# A nanobody against ribosome-binding factor A

## The starting interface

The target is ribosome-binding factor A from Methylobacterium, or possibly one domain of it, and the binder is a 125-residue nanobody. All structures and effects on binding described here are model predictions, and experiments might show something different.

Target sequence: MVDTEITPALKDAIETVIRQELGRFGIAQVEAIGTEDHDGDPVIRVLVHYSHADAEPDPKVASETITKLNDRLFELKEPRFAYISHDVPEVVRRRRGRP

Starting nanobody: QVQLVESGGGSVQAGGSLRLSCAASGTTLSRFSMGWFRQAPGKEREGVAALREAFGKTYYADSVKGRFTVSLDNAKNTVYLQMNSLKPEDTALYYCAAGYGHGRSALTADGMNYWGQGTQVTVSA

Numbering is sequential along each chain and follows no antibody scheme. Each step makes substitutions in the parent, the best design so far, and is compared with it.

The nanobody initially sits across a target helix, a loop containing Phe81, and an acidic stretch from Asp37 to Asp41. In CDR1, Arg31 forms a salt bridge with the helix's Asp71. In CDR2, Arg52 packs against target Phe81 and hydrogen-bonds to the backbone of Pro79, while binder Lys57 and Tyr59 engage target Asp41. CDR3 reaches from the helix, through Tyr100, to the acidic stretch, through His102 and Arg104.

## CDR3 and its neighbours around target Phe81

Step 1 combines F32S, Y59Q, Y100R and G101N. In the parent, Tyr100 lies against target Thr67, Asn70 and Phe81 and hydrogen-bonds to Asp71 and, through its backbone, to Tyr83. Tyr59 hydrogen-bonds to target Asp41, Phe32 grazes Phe81, and Gly101 grazes Phe81 and Tyr83. The variant ranks far lower, and the model cannot place it reliably. Trading the well-packed Tyr100 ring for a flexible, charged chain is a plausible cause, though the other substitutions may contribute.

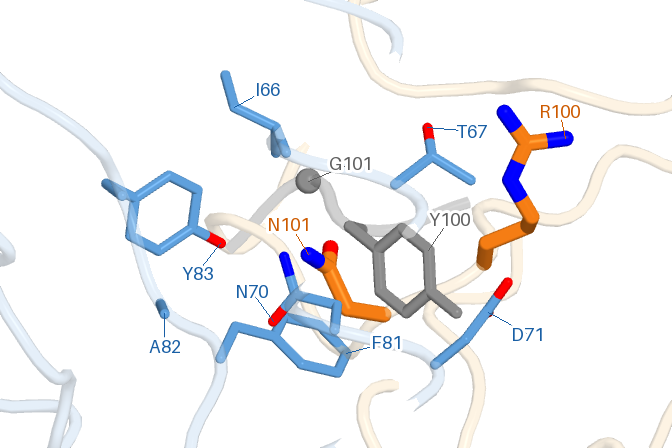
Y100R and G101N, overlaid on the parent's pose near target Thr67, Asn70, Asp71 and Phe81, with old side chains gray, new ones orange and target residues blue. In every panel, a dashed line is a polar contact in that particular model; only those that persist from model to model count as bonds in the text.

Step 2 introduces S33V and G103Y. Ser33 has only marginal contact with target Phe81, as does Gly103 with Asp37, Asp39 and Asp41. This pair underperforms in silico, and its binding mode is uncertain. Both substitutions add bulk, perhaps where there is little room for it.

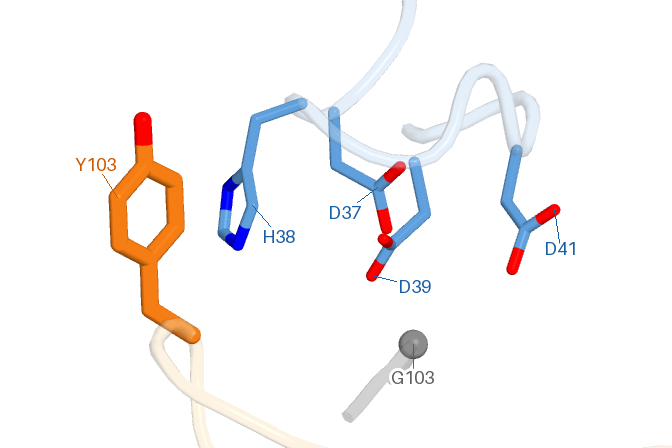
G103Y, overlaid on the parent's pose beside target Asp37, His38, Asp39 and Asp41.

Step 3 pairs R31M with G101T. Arg31 bridges to target Asp71 and packs on Phe74, whereas Gly101 only brushes Phe81 and Tyr83. The combination is predicted to be strongly deleterious, with no dependable pose. Methionine cannot form the salt bridge, and the branched threonine may constrain CDR3; either could matter.

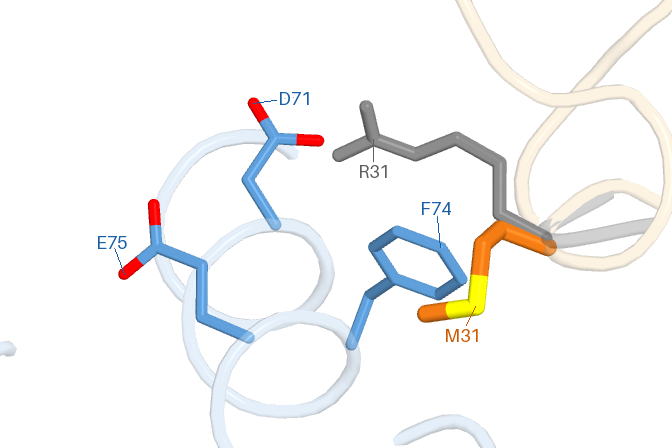
R31M, overlaid on the parent's pose near target Asp71, Phe74 and Glu75.

Step 4 makes F32L, F55L, Y59K and G101L. Phe55 rests on target Pro42, Pro79 and Arg80, Tyr59 hydrogen-bonds to Asp41, and Phe32 and Gly101 lie at the edge of Phe81. The variant outperforms the parent in silico and replaces it.

Leu101 now packs on target Phe81, while Leu32 remains peripheral. Leu55 lies against target Asp41 and Pro42, and Lys59 packs on Asp39 and forms a salt bridge with Asp41. Unchanged binder residues adjust too: Ser33 settles against Phe81, Ala54 meets Pro79, and His102 moves to Ile66, giving up its hydrogen bond to Asp37 and its packing on Val43 and Tyr83. Better coverage of the aromatic ring and an added positive charge beside the aspartates are likely benefits, but no single substitution can be credited.

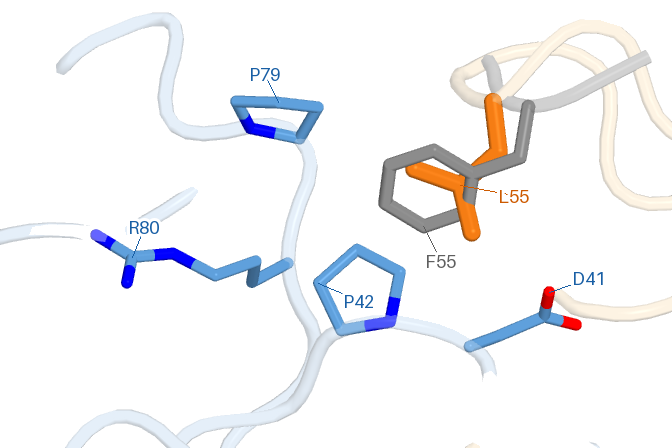
F55L beside target Asp41, Pro42, Pro79 and Arg80.

## CDR3 between the helix and the acidic loop

Step 5 applies L32F, L55F, Y100A and G103S. In this parent, Leu32 skims target Phe81, Leu55 contacts Asp41 and Pro42, and Tyr100 packs on Ile66, Thr67, Asn70 and Phe81. Gly103 hydrogen-bonds backbone to backbone with target His38. The design ranks much lower and lacks a reliable pose. Because both phenylalanines were compatible with the starting complex, removing the tyrosine ring and replacing the glycine are the likelier causes.

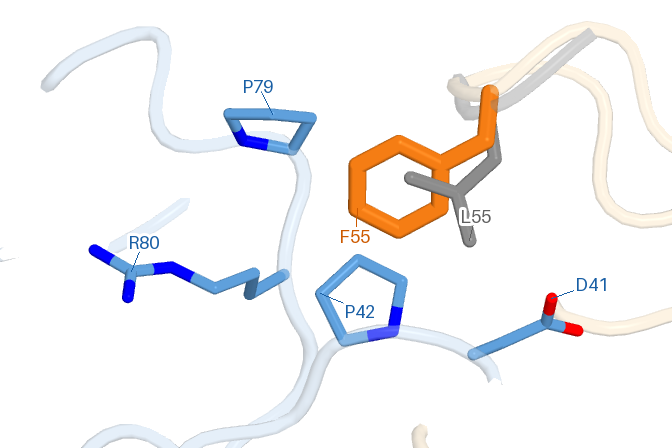
L55F, overlaid on the parent's pose near target Asp41, Pro42, Pro79 and Arg80.

In step 6, G103T and R104S alter adjacent CDR3 positions. Gly103 holds target His38 through its backbone, while Arg104 now only brushes Asp37 and His38. The pair underperforms by a wide margin in silico, leaving the docking uncertain. Glycine may allow a backbone shape that threonine disfavors, and losing arginine also removes positive charge near an acidic surface.

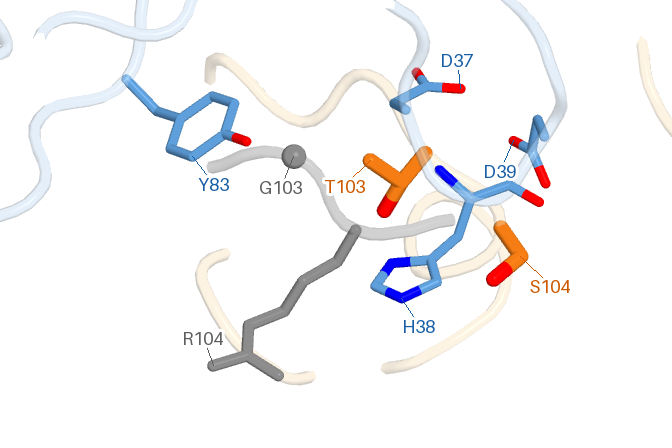
G103T and R104S, overlaid on the parent's pose near target Asp37, His38, Asp39 and Tyr83.

Step 7 tests L32G and G103V, replacing the leucine at the edge of target Phe81 and the glycine bonded to His38. A large drop in rank follows, and no trustworthy complex emerges. Tyrosine, serine, threonine and valine at 103 all appear in lower-ranking variants, which suggests a need for glycine, although each comes with other substitutions. Here, removing the side chain at 32 might also loosen CDR1.

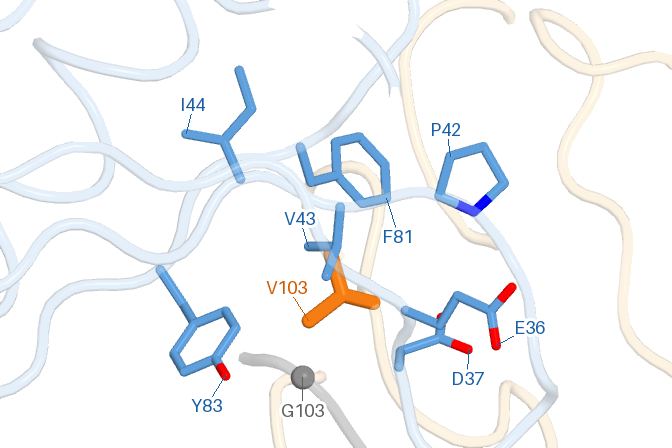
G103V, overlaid on the parent's pose among target Asp37, Pro42, Val43, Phe81 and Tyr83.

Step 8 makes only L101R, at a leucine that packs on target Phe81. It is predicted to be highly deleterious, and the model finds no convincing placement. With the substitution isolated, the likely explanation is that a charged arginine covers this ring less well than a compact hydrophobic side chain does.

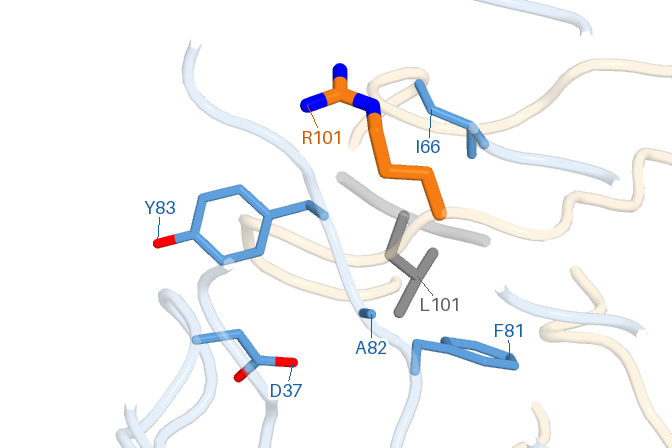
L101R, overlaid on the parent's pose near target Asp37, Ile66, Phe81 and Tyr83.

Step 9 is the single substitution Y100S. The tyrosine spans target Ile66, Thr67, Asn70 and Phe81. The serine variant ranks far below the parent and has no well-defined pose. Serine keeps a hydroxyl but loses the ring, so broad packing is probably what matters, consistent with the variants carrying arginine or alanine here.

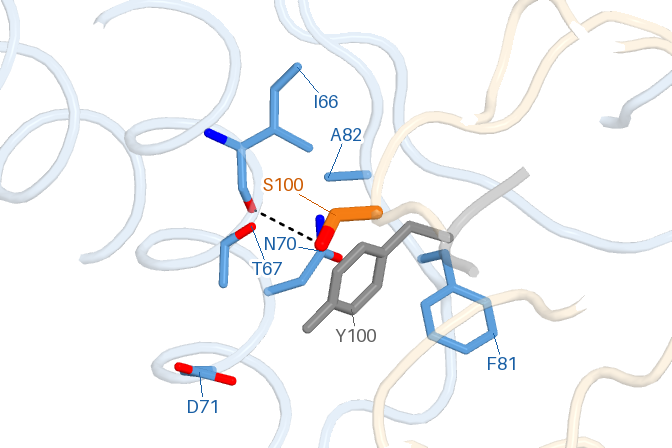
Y100S near target Ile66, Thr67, Asn70 and Phe81.

## Charged contacts and the interface rim

Step 10 brings together L32I, K57R, L101V and S105A. Leu32 borders target Phe81 and Leu101 packs on it; Lys57 lies against Asp41 in a salt bridge, and Ser105 hydrogen-bonds to Asp39. Although each exchange is conservative, the set severely underperforms in silico and cannot be docked with confidence. Valine may be too short to cover Phe81, and alanine lacks serine's hydroxyl, but the individual effects are unresolved.

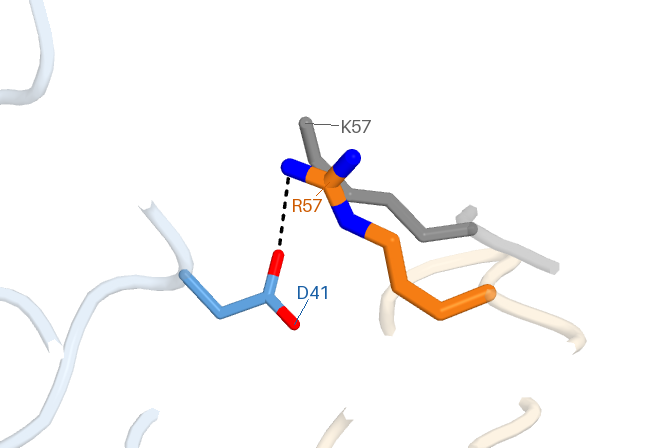
K57R beside target Asp41.

Step 11 comprises R31L, L55S, K59I and Y114W. Arg31 and Lys59 form salt bridges with target Asp71 and Asp41, respectively, Leu55 packs on Asp41 and Pro42, and Tyr114 grazes Thr67. The result ranks far lower, again without a credible pose. Removing positive charges from both sides of the interface is a likely cost, possibly compounded by reduced packing at 55.

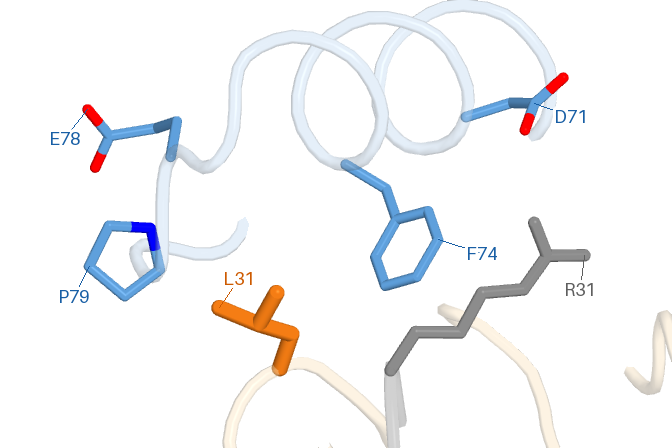
R31L near target Asp71, Phe74, Glu78 and Pro79.

Step 12 makes N113D in CDR3, where the asparagine has no persistent contact with the target. The substitution is predicted to be beneficial, and the variant becomes the parent. Asp113 makes no lasting contact either, so the interface does not explain the gain. An effect on the loop's own conformation is possible.

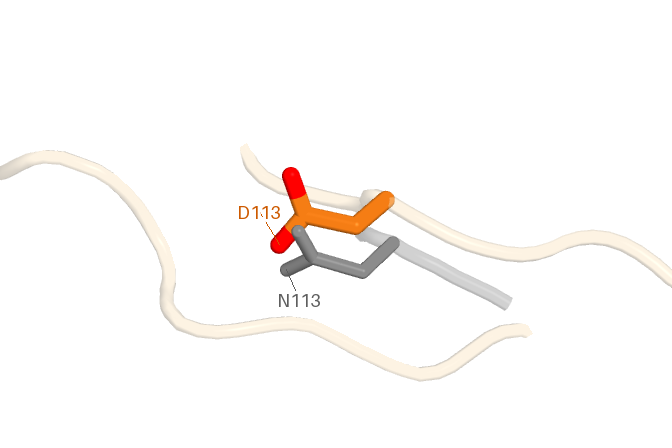
N113D, with no target residue close enough to be drawn.

## CDR1 and CDR2 along the Pro79 loop

Step 13 introduces L29I and S33A in CDR1. Leu29 has no regular contact with the target, while Ser33 packs on Phe81. This design ranks higher and is carried forward. Ala33 keeps the Phe81 contact, Ile29 stays off the target, and binder Leu55 loses its packing on Asp41. A small nonpolar side chain may suit the ring better than a hydroxyl, or than the bulkier valine of step 2, though Ile29 could contribute by shaping the loop.

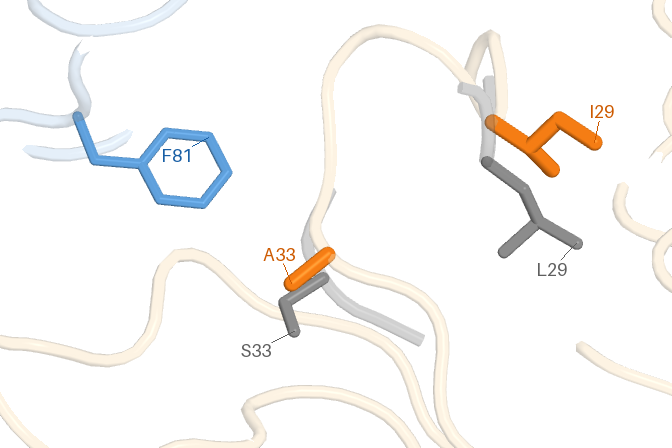
S33A and L29I, shown with target Phe81.

In step 14, A54P replaces a CDR2 alanine that rests on target Pro79. The variant underperforms its parent in silico. Pro54 still packs on Pro79, so the contacts offer no explanation; proline's rigid backbone may fit this turn less well.

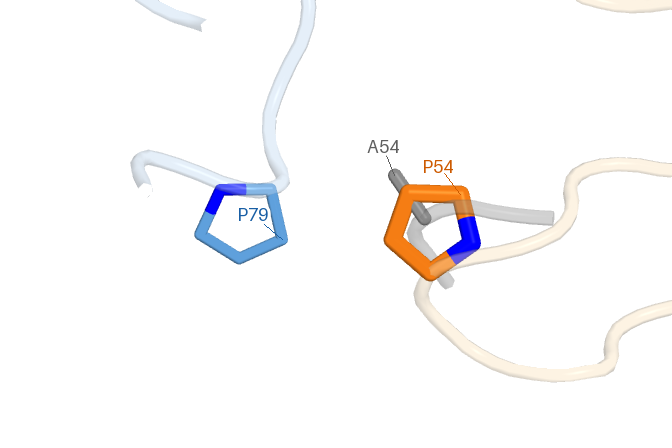
A54P beside target Pro79.

## The helix face and the acidic stretch

Step 15 examines R31L alone. Arg31 pairs with target Asp71 and lies against Phe74. The substitution is predicted to be deleterious. Leu31 preserves the Phe74 packing but cannot form the salt bridge, which suggests that the charge adds something hydrophobic contact does not supply. The methionine and leucine variants in steps 3 and 11 fit this reading.

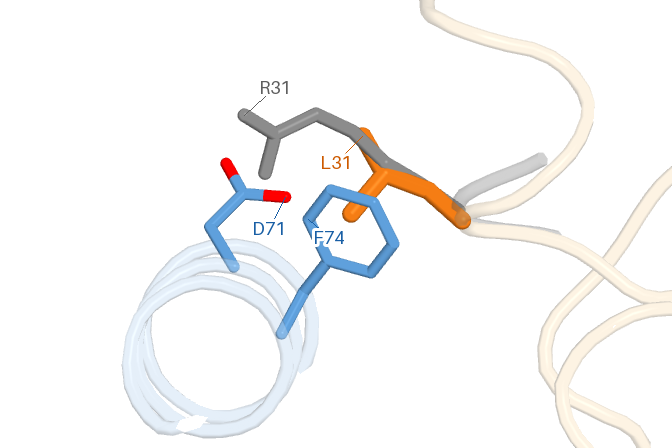
R31L beside target Asp71 and Phe74.

Step 16 combines L101R and S105G. Leu101 covers target Phe81, and Ser105 hydrogen-bonds to Asp39. The pair ranks lower than the parent. Arg101 forms a salt bridge with target Asp41 in place of the Phe81 packing, Gly105 only skims His38 and Asp39, and binder Gly103 loses its backbone-to-backbone bond with His38. The new salt bridge apparently does not repay these losses. The drop is smaller than in step 8, but both the parent and position 105 differ, so the reason is unclear.

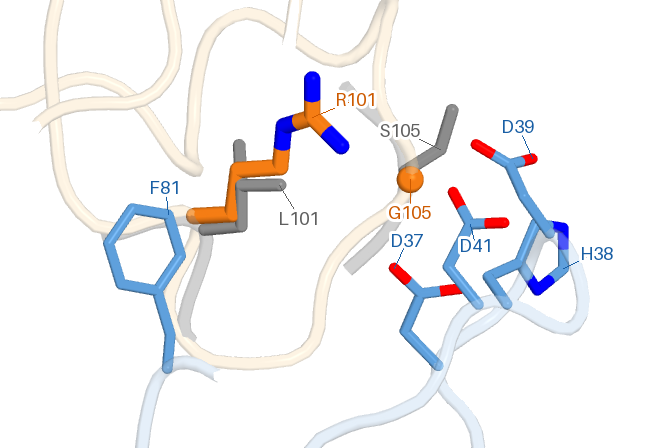
L101R and S105G near target Asp37, His38, Asp39, Asp41 and Phe81.

## What the target favors

The best design is the one from step 13, which carries L29I, F32L, S33A, F55L, Y59K, G101L and N113D. It ranks far higher than the start, and its interface is predicted with confidence.

Final nanobody: QVQLVESGGGSVQAGGSLRLSCAASGTTISRLAMGWFRQAPGKEREGVAALREALGKTKYADSVKGRFTVSLDNAKNTVYLQMNSLKPEDTALYYCAAGYLHGRSALTADGMDYWGQGTQVTVSA

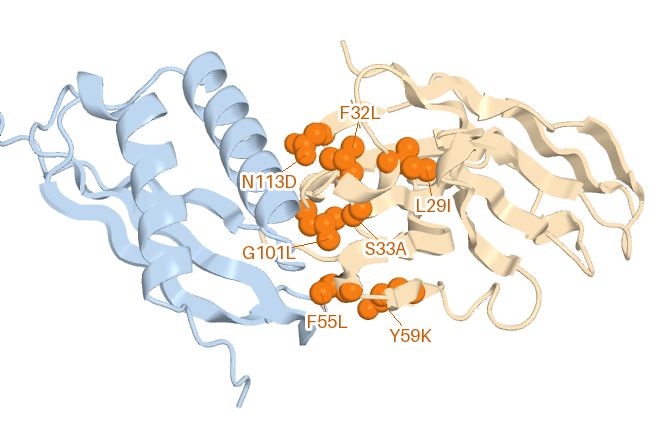
The whole final complex, with the target pale blue, the binder pale orange and side chains that differ from the start as orange spheres.

The predictions favor close packing around target Phe81 and the neighbouring helix. The clearest preferences are for a large aromatic side chain at binder position 100, spanning target Ile66, Thr67, Asn70 and Phe81, and a hydrophobic leucine at 101. Binder Ala33 and Arg52 also meet Phe81, His102 meets Ile66, and Ala54 and Leu55 cover Pro79, with Leu55 also reaching Pro42.

Around this core, the favored design places positive charges opposite the target's aspartates: Arg31 at Asp71, Lys57 at Asp41 and Lys59, in the final model, at Asp39. Only the Arg31 pairing is tested in isolation. Against the acidic loop, binder Gly103 hydrogen-bonds to the His38 backbone, while Ser105 and the backbone of Ala106 bond to Asp39. Away from the contacts, aspartate is preferred to asparagine at 113.

The predictions argue against shrinking Tyr100, placing arginine at 101, removing the charge at 31 and introducing proline at 54. Less directly, they also disfavor adding a side chain at 103 or losing the hydroxyl at 105.